Variants of a Nanobody Against Bacterial Ribosomal Protein bL28

The target is the large ribosomal subunit protein bL28 from bacteria, and the binder is a nanobody; residues are numbered sequentially along each chain as shown.

Target sequence: MSRKCAVTGKGVQTGNNVSHANNKSRRRWLPNLQETSLLSDTLGRMVRLRLSTNGIRTIEHKGGLDAALLDIPDARLNQDARRVKKQIQKAIEAKKATA

Starting nanobody, the first incumbent: DVQLVESGGGLVQPGGSLRLSCAASGDISRIQLMGWYRQAPGKQRELVATISKSGVLNYADSVKGRFTISRDNAKNTVYLQMNSLRPEDTAVYYCNAVVRRRGVLNDEYWGQGTLVTVSS

Co-folded model of the target and the binder:
């Protein structure tokens, strides 16, 4: 139950607090979190992250996966996204060293 | 849609070499990444090597220095040169293409696989 959107920090939260008066309609309100494969141009590979619809749109607005992860503060990123961000930063530094 | 056809698999002794080919056809203009994955019996499919549209290369640590990925743009074909093969390289090798669908979303296409067996 620790699944959260990689770039917004919003998790898949079950509707645990369904009121007792609403027992006939025990729906769980699930954010539309999907395992999404995104291309990292810098890494030259696909990166899988769990993202909400808002997370995907944030990445699109910021110009793609690499740009988004570099722009978003680490505090908003989950552990998987922070790890990918570090890999991207390392790859950028390595490419500059060979320029 | 994109179709991928692998070839070049076979039986080889340890220390030997093979060259895999993957020809892409169909709507290839949106391909962003092509590469090779492999799946050994009882294991999950793992990345071996990829080449992006812009020419960025990526290799699994287990194959660095032994495998080389390349692309012939005129033929829309990606190659995997596998040298110094080891028994643990035995697997079904799958060609993969990542095709831009919309925005940052992609579709992946897979070949049928080609078997590589490294055995004395």
């Amino acid at each position: 139950m620790s699944r959260k959107c990689a770039v917004t920090g919003k998790g898949v939260q079950t509707g645990n607090n369904v009121s007792h008066a609403n027992n006939k309609s025990r729906r769980r309100w699930l954010p539309n979190l999907q395992e999404t494969s995104l291309l990292s141009d810098t890494l030259g590979r696909m990166v899988r992250l769990r993202l909400s619809t808002n997370g995907i749109r944030t990445i699109e607005h910021k110009g793609g996966l690499d740009a988004a992860l570099l722009d978003i503060p680490d505090a908003r990123l989950n552990q998987d996204a922070r790890r990918v961000k570090k890999q991207i930063q390392k790859a950028i530094e390595a490419k500059k060293a060979t320029a | 849609d994109v179709q991928l056809v692998e070839s070049g698999g076979g039986l080889v002794q340890p220390g030997g070499s093979l060259r895999l080919s993957c020809a892409a056809s169909g709507d290839i203009s949106r391909i962003q990444l092509m590469g090779w994955y492999r799946q050994a019996p009882g294991k999950q499919r793992e990345l071996v090597a990829t080449i992006s549209k812009s020419g960025v290369l990526n290799y699994a640590d287990s194959v660095k220095g032994r495998f080389t990925i390349s692309r012939d743009n005129a033929k829309n074909t990606v190659y995997l040169q596998m040298n110094s093969l080891r028994p643990e390289d035995t697997a079904v090798y799958y060609c993969n293409a990542v095709v831009r669908r919309r925005g940052v979303l992609n579709d992946e296409y897979w070949g049928q696989g080609t078997l590589v067996t490294v055995s004395s």

The structures described here, and every gain or loss in binding, are the output of computational models and were not measured in an experiment.

1. The first variant carried T50G, in CDR2 of the nanobody. Thr50 used its side chain to hydrogen-bond to the backbone of the target's Gly44. By the score, the variant was neither superior nor inferior to the starting design, which stayed the incumbent. Gly50 has no side chain to make that bond and kept no lasting contact with the target, while the binder's Asn106 also lost its contact with Met46. The lost hydrogen bond probably contributed little to the predicted affinity in this setting.

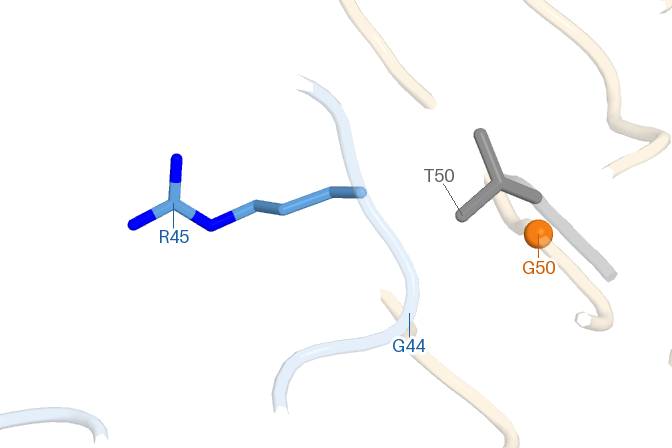
T50G in the nanobody, with the old side chain in gray, the new residue in orange, and target residues Gly44 and Arg45 in blue. Dashes in these pictures mark polar contacts in a single prediction; a bond that most other predictions lack is treated as absent in the text.

2. The next variant had the mutation S52T, also in CDR2. Ser52 had no lasting contact with the target. This variant was predicted to strengthen binding and became the incumbent. Thr52 formed a hydrogen bond with the target's Asp41 and rested against Gly44. Threonine keeps serine's hydroxyl and adds a methyl group, and that small increase in size may be what brought the side chain into contact.

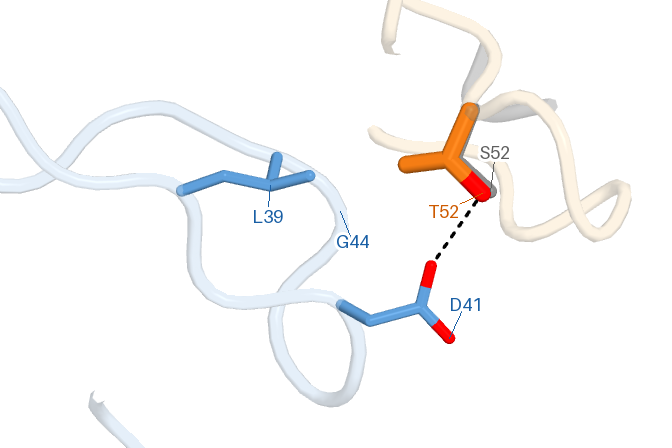
S52T in the nanobody, near target residues Leu39, Asp41 and Gly44.

3. The same position was then changed again, by T52R. In the incumbent, Thr52 held its hydrogen bond to Asp41 and its contact with Gly44. The arginine variant ranked far worse, and the incumbent was kept. The model could not place the complex with confidence, so there are no dependable new contacts to read. Arginine's positive charge could in principle suit Asp41, but its much greater length and bulk may not fit where threonine did.

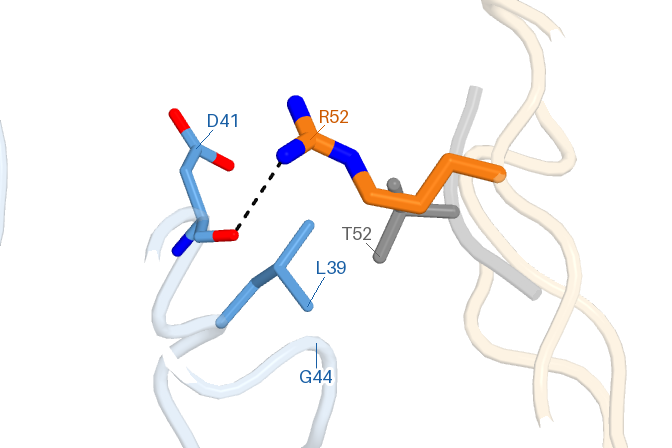
T52R in the nanobody, near target residues Leu39, Asp41 and Gly44.

4. N106Y altered CDR3, where Asn106 lay against the target's Met46. The predicted affinity was essentially unchanged, and the incumbent stayed in place. Tyr106 reached more of the surface, touching Leu38, Leu39 and Met46. A large aromatic ring would be expected to suit such nonpolar neighbors, yet the wider contact brought no predicted benefit, and the contacts do not explain why.

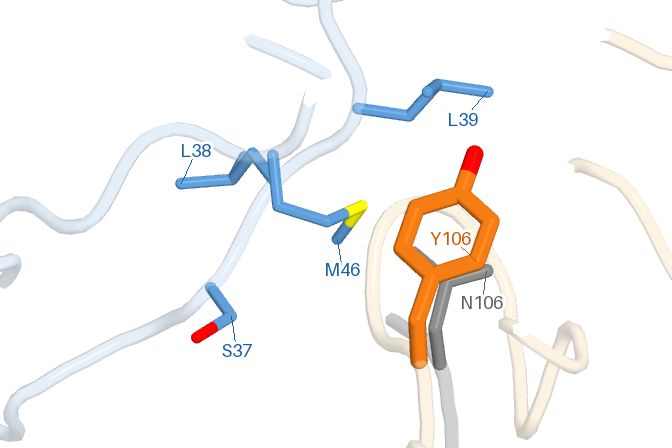
N106Y in the nanobody, near target residues Ser37, Leu38, Leu39 and Met46.

5. N58E returned to CDR2. Asn58 sat against the target's Gly44 and Arg45. With glutamate there, the variant was predicted to weaken binding, and it did not replace the incumbent. Glu58 made only slight contact with Leu43 and Gly44, and the contact with Arg45 was gone. Opposite charges might have been expected to draw Glu58 and Arg45 together, but no such pairing appeared; the loss of asparagine's closer contacts is the likelier reason for the result.

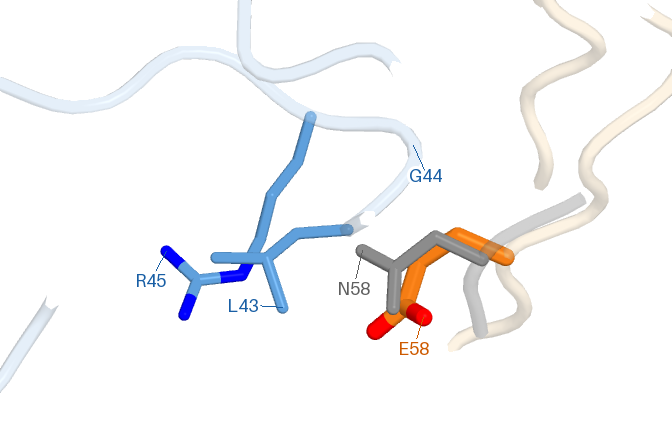
N58E in the nanobody, near target residues Leu43, Gly44 and Arg45.

6. L33F enlarged a nonpolar side chain in CDR1. Leu33 rested on the target's Leu39 and on Arg45. The variant was far inferior by the score, leaving the incumbent unchanged. The complex could not be modelled with confidence, so Phe33 has no reliable contacts to report. Phenylalanine is as nonpolar as leucine, which makes its larger size the more plausible problem in this version of the nanobody.

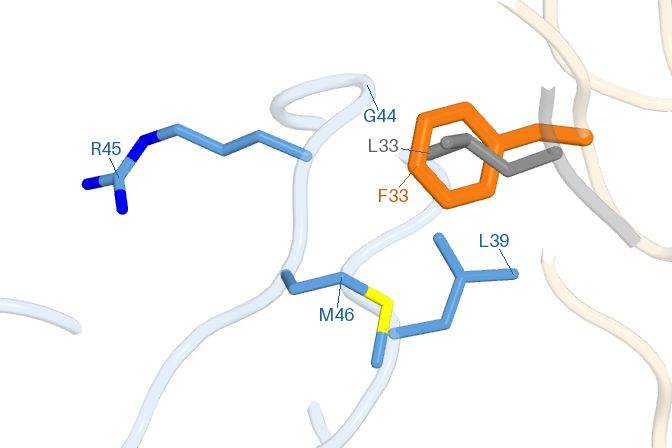
L33F in the nanobody, near target residues Leu39, Gly44, Arg45 and Met46.

7. V56T replaced a nonpolar CDR2 residue with a polar one of similar size. Val56 touched only Gly44 of the target. The variant ranked better and was carried forward as the new incumbent. The side chain of Thr56 hydrogen-bonded to the backbone of Asp41 and also lay against that residue. Valine has no group that could make such a bond, so the added hydroxyl is a reasonable explanation for the predicted gain.

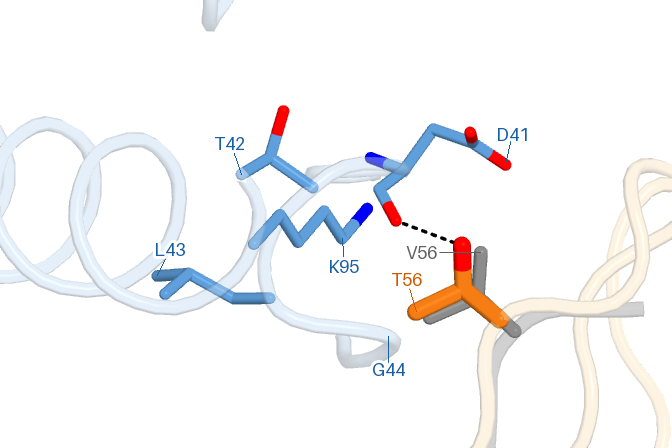
V56T in the nanobody, near target residues Asp41, Thr42, Leu43, Gly44 and Lys95.

8. N106Y was then tried on this new incumbent, in which Asn106 made only light contact with the target's Ser37, Leu39 and Met46. Once more the score showed no real difference, and the incumbent held its place. Tyr106 again settled on Leu38, Leu39 and Met46. The firmer contact with nonpolar residues did not translate into a predicted improvement, and nothing in the modelled interface accounts for that.

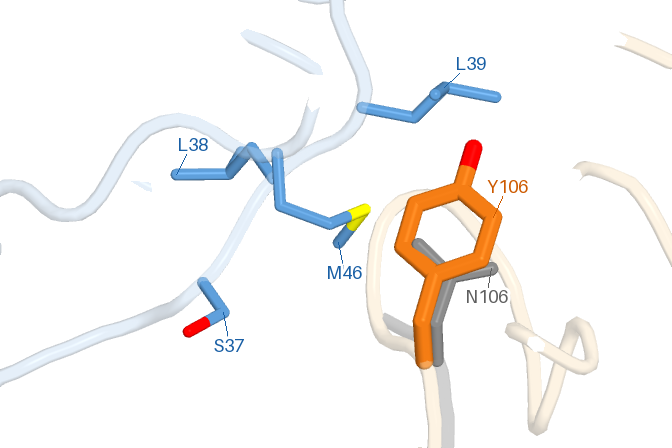
N106Y in the nanobody carrying Thr52 and Thr56, near target residues Ser37, Leu38, Leu39 and Met46.

9. V104R put a long, charged side chain in CDR3. Val104 was in contact with Leu38, Ile59 and Glu60 of the target. The mutation was predicted to weaken binding greatly, so the incumbent remained. Arg104 formed a hydrogen bond to Glu60 through its own backbone and lay against that same residue, but the contacts with Leu38 and Ile59 disappeared. Giving up nonpolar contacts for a charged side chain is the probable cost, one that the nearby negative charge of Glu60 did not offset.

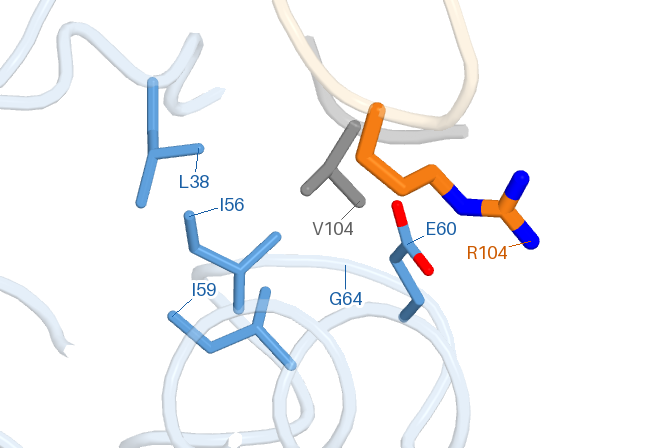
V104R in the nanobody, near target residues Leu38, Ile56, Ile59, Glu60 and Gly64.

10. Q32I exchanged a polar CDR1 residue for a nonpolar one. Gln32 lay against the target's Leu39. The variant came out level with the incumbent, which was retained. Ile32 still rested on Leu39. Nearby, the binder's Leu33 shifted its contact from Leu39 to Met46, and the side chain of Asn106 gained a hydrogen bond to the backbone of Ser37. Since both residues at position 32 touch the same leucine, the exchange may simply have changed little.

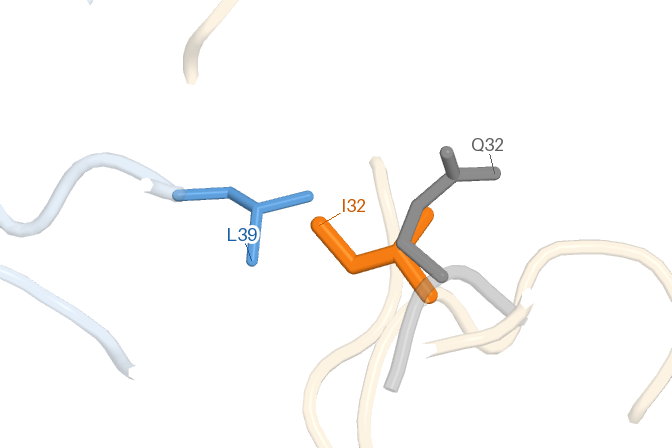
Q32I in the nanobody, near target residue Leu39.

11. The next variant combined four mutations: Q32D in CDR1, with V98A, V104P and N106Y in CDR3. In the incumbent, Gln32 touched the target's Leu39, Val98 touched Met46, Val104 covered Leu38, Ile59 and Glu60, and Asn106 made light contact with Ser37, Leu39 and Met46. Together the changes were expected to enhance affinity, and the variant became the incumbent. Asp32 retained only slight contact with Leu39, and Ala98 stayed against Met46. Pro104 kept its predecessor's contacts and added Ile56. Tyr106 lay against Ser37, Leu38, Leu39 and Met46, with a hydrogen bond between its backbone and that of Ser37. Elsewhere in the binder, Leu33 gained Met46, Leu47 gained Arg45 and Leu105 gained Thr36, while Thr52 and Thr56 no longer rested on Asp41. Broader nonpolar contact in CDR3 may account for the gain, but the four mutations were scored together and none can be credited alone.

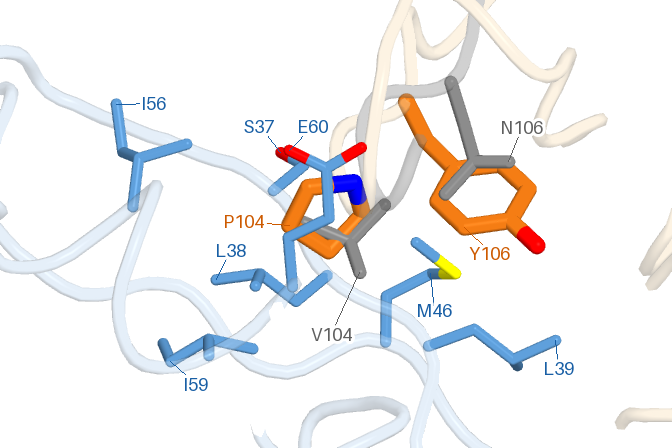
V104P and N106Y from the four-mutation variant, near target residues Ser37, Leu38, Leu39, Met46, Ile56, Ile59 and Glu60.

12. Y106E tested a negative charge at the position where Tyr106 now met Ser37, Leu38, Leu39 and Met46 of the target. The variant ranked worse, and the incumbent was not replaced. Glu106 kept the backbone hydrogen bond with Ser37 and the contacts with Leu38, Leu39 and Met46. Thr56 gained a hydrogen bond to Asp41, but Leu33 lost Met46, and the binder's Glu108 lost both its hydrogen bond to Ser37 and its contact with that residue. As most direct contacts survived, the loss around Glu108 is one possible reason.

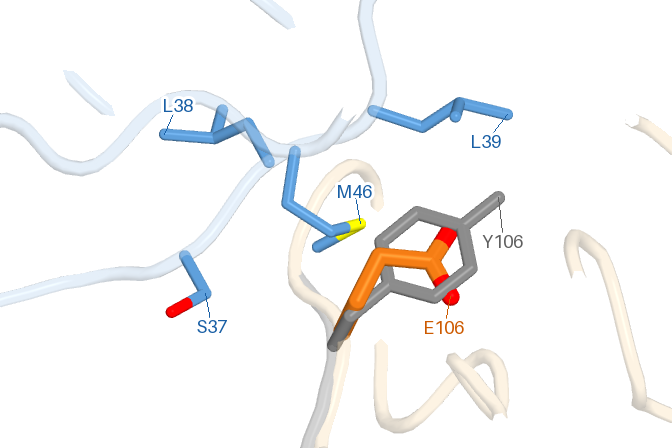
Y106E in the nanobody, near target residues Ser37, Leu38, Leu39 and Met46.

13. L33W placed the largest aromatic side chain in CDR1, where Leu33 touched the target's Leu39, Arg45 and Met46. By the score it was far inferior, and the incumbent stood. No trustworthy arrangement of the complex emerged, so the contacts of Trp33 cannot be interpreted. The likeliest difficulty is again size, since tryptophan is much bulkier than leucine.

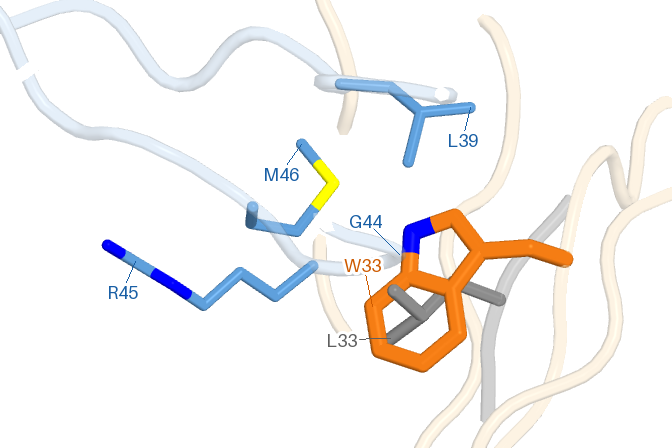
L33W in the nanobody, near target residues Leu39, Gly44, Arg45 and Met46.

14. T56S removed one methyl group in CDR2. The side chain of Thr56 hydrogen-bonded to the backbone of Asp41, and the residue lay against Gly44. Predicted binding was practically the same, so the incumbent was left as it was. Ser56 preserved the hydrogen bond and rested on Asp41 instead of Gly44. Both residues carry a hydroxyl, which probably explains why they scored alike.

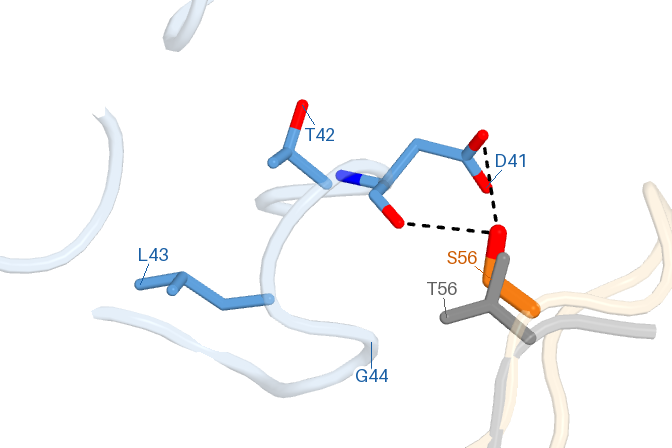
T56S in the nanobody, near target residues Asp41, Thr42, Leu43 and Gly44.

15. L33F was now tried in the incumbent with the altered CDR3, where Leu33 touched Leu39, Arg45 and Met46 of the target. This time the variant ranked on a par with the incumbent, which was kept. Phe33 held all three contacts. The side chain of Asn58 gained a hydrogen bond to the backbone of Leu43, while Leu47 lost Arg45. The altered surroundings seem to tolerate phenylalanine better than the earlier version did, though which of the intervening mutations matters is unknown.

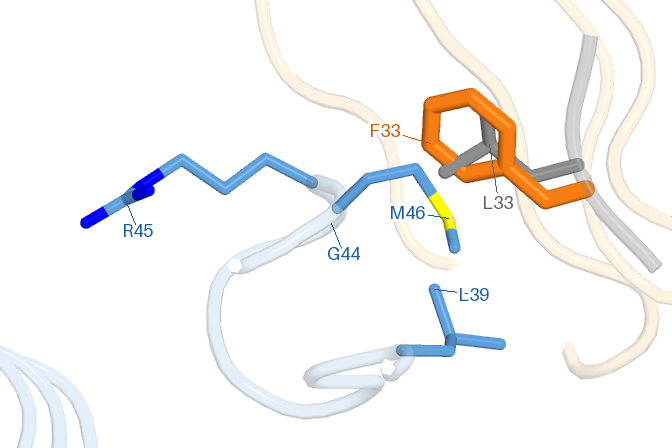
L33F in the nanobody with the altered CDR3, near target residues Leu39, Gly44, Arg45 and Met46.

16. Y106L replaced the aromatic ring in CDR3 with a smaller nonpolar side chain. Tyr106 touched the target's Ser37, Leu38, Leu39 and Met46 and shared a backbone hydrogen bond with Ser37. The variant was expected to reduce affinity severely, and the incumbent was retained. Leu106 nevertheless kept that bond and all four contacts. Asp32 gained contact with Leu39 and Thr52 with Asp41, whereas Leu47 lost Arg45, Leu105 lost Leu38, and Glu108 lost its hydrogen bond to Ser37. The missing aromatic ring may matter through these neighbors, but the contacts do not fully explain so large a drop.

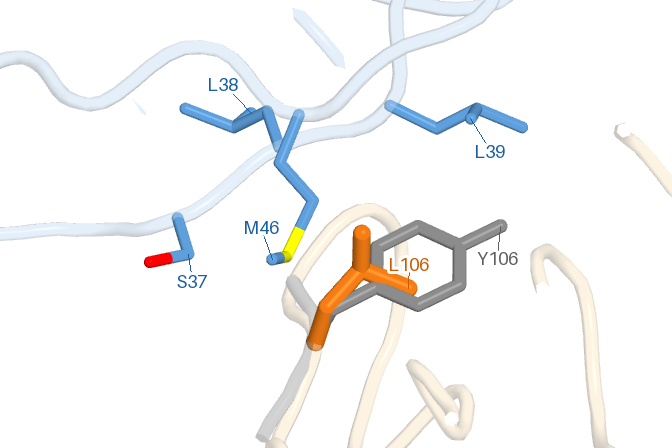
Y106L in the nanobody, near target residues Ser37, Leu38, Leu39 and Met46.

The overall best design is therefore the four-mutation variant built on S52T and V56T. It carries Q32D, S52T, V56T, V98A, V104P and N106Y, and is predicted to bind far better than the starting nanobody, with a confidently modelled interface.

Final nanobody: DVQLVESGGGLVQPGGSLRLSCAASGDISRIDLMGWYRQAPGKQRELVATITKSGTLNYADSVKGRFTISRDNAKNTVYLQMNSLRPEDTAVYYCNAAVRRRGPLYDEYWGQGTLVTVSS

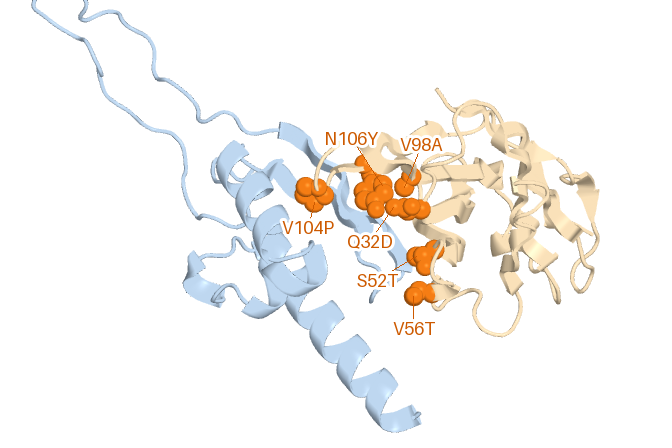
The whole final complex, with the target in pale blue, the nanobody in pale orange, and the side chains that differ from the start as orange spheres.

What the predictions favor against bL28 is a binder that joins two kinds of contact. Around the target's Asp41 and Gly44, CDR2 does best with small side chains carrying a hydroxyl. Threonine was preferred to serine or arginine at position 52; at 56 it was preferred to valine, with serine equivalent. Asn58 was favored over glutamate, while Thr50 could be lost at little predicted cost in the starting design.

Around Leu38, Leu39, Met46, Ile56 and Ile59, the predictions favor nonpolar contact. Leucine suits position 33; tryptophan fared badly there, and phenylalanine was tolerated only in the later design. Position 104 calls for a compact nonpolar residue: valine and proline both appeared in successful designs, while arginine was strongly disfavored. In the final design, Tyr106 was preferred to glutamate or leucine, although tyrosine had matched asparagine in earlier versions, so its value seems to depend on its surroundings. The separate worth of Asp32, Ala98 and Pro104 remains unsettled. Glu108, which hydrogen-bonds to Ser37 and forms a salt bridge with Arg48 in the final model, looks worth keeping but was never varied. The main things to avoid are a long charged side chain at 52 or 104, a negative charge at 58 or 106, and unneeded bulk at 33.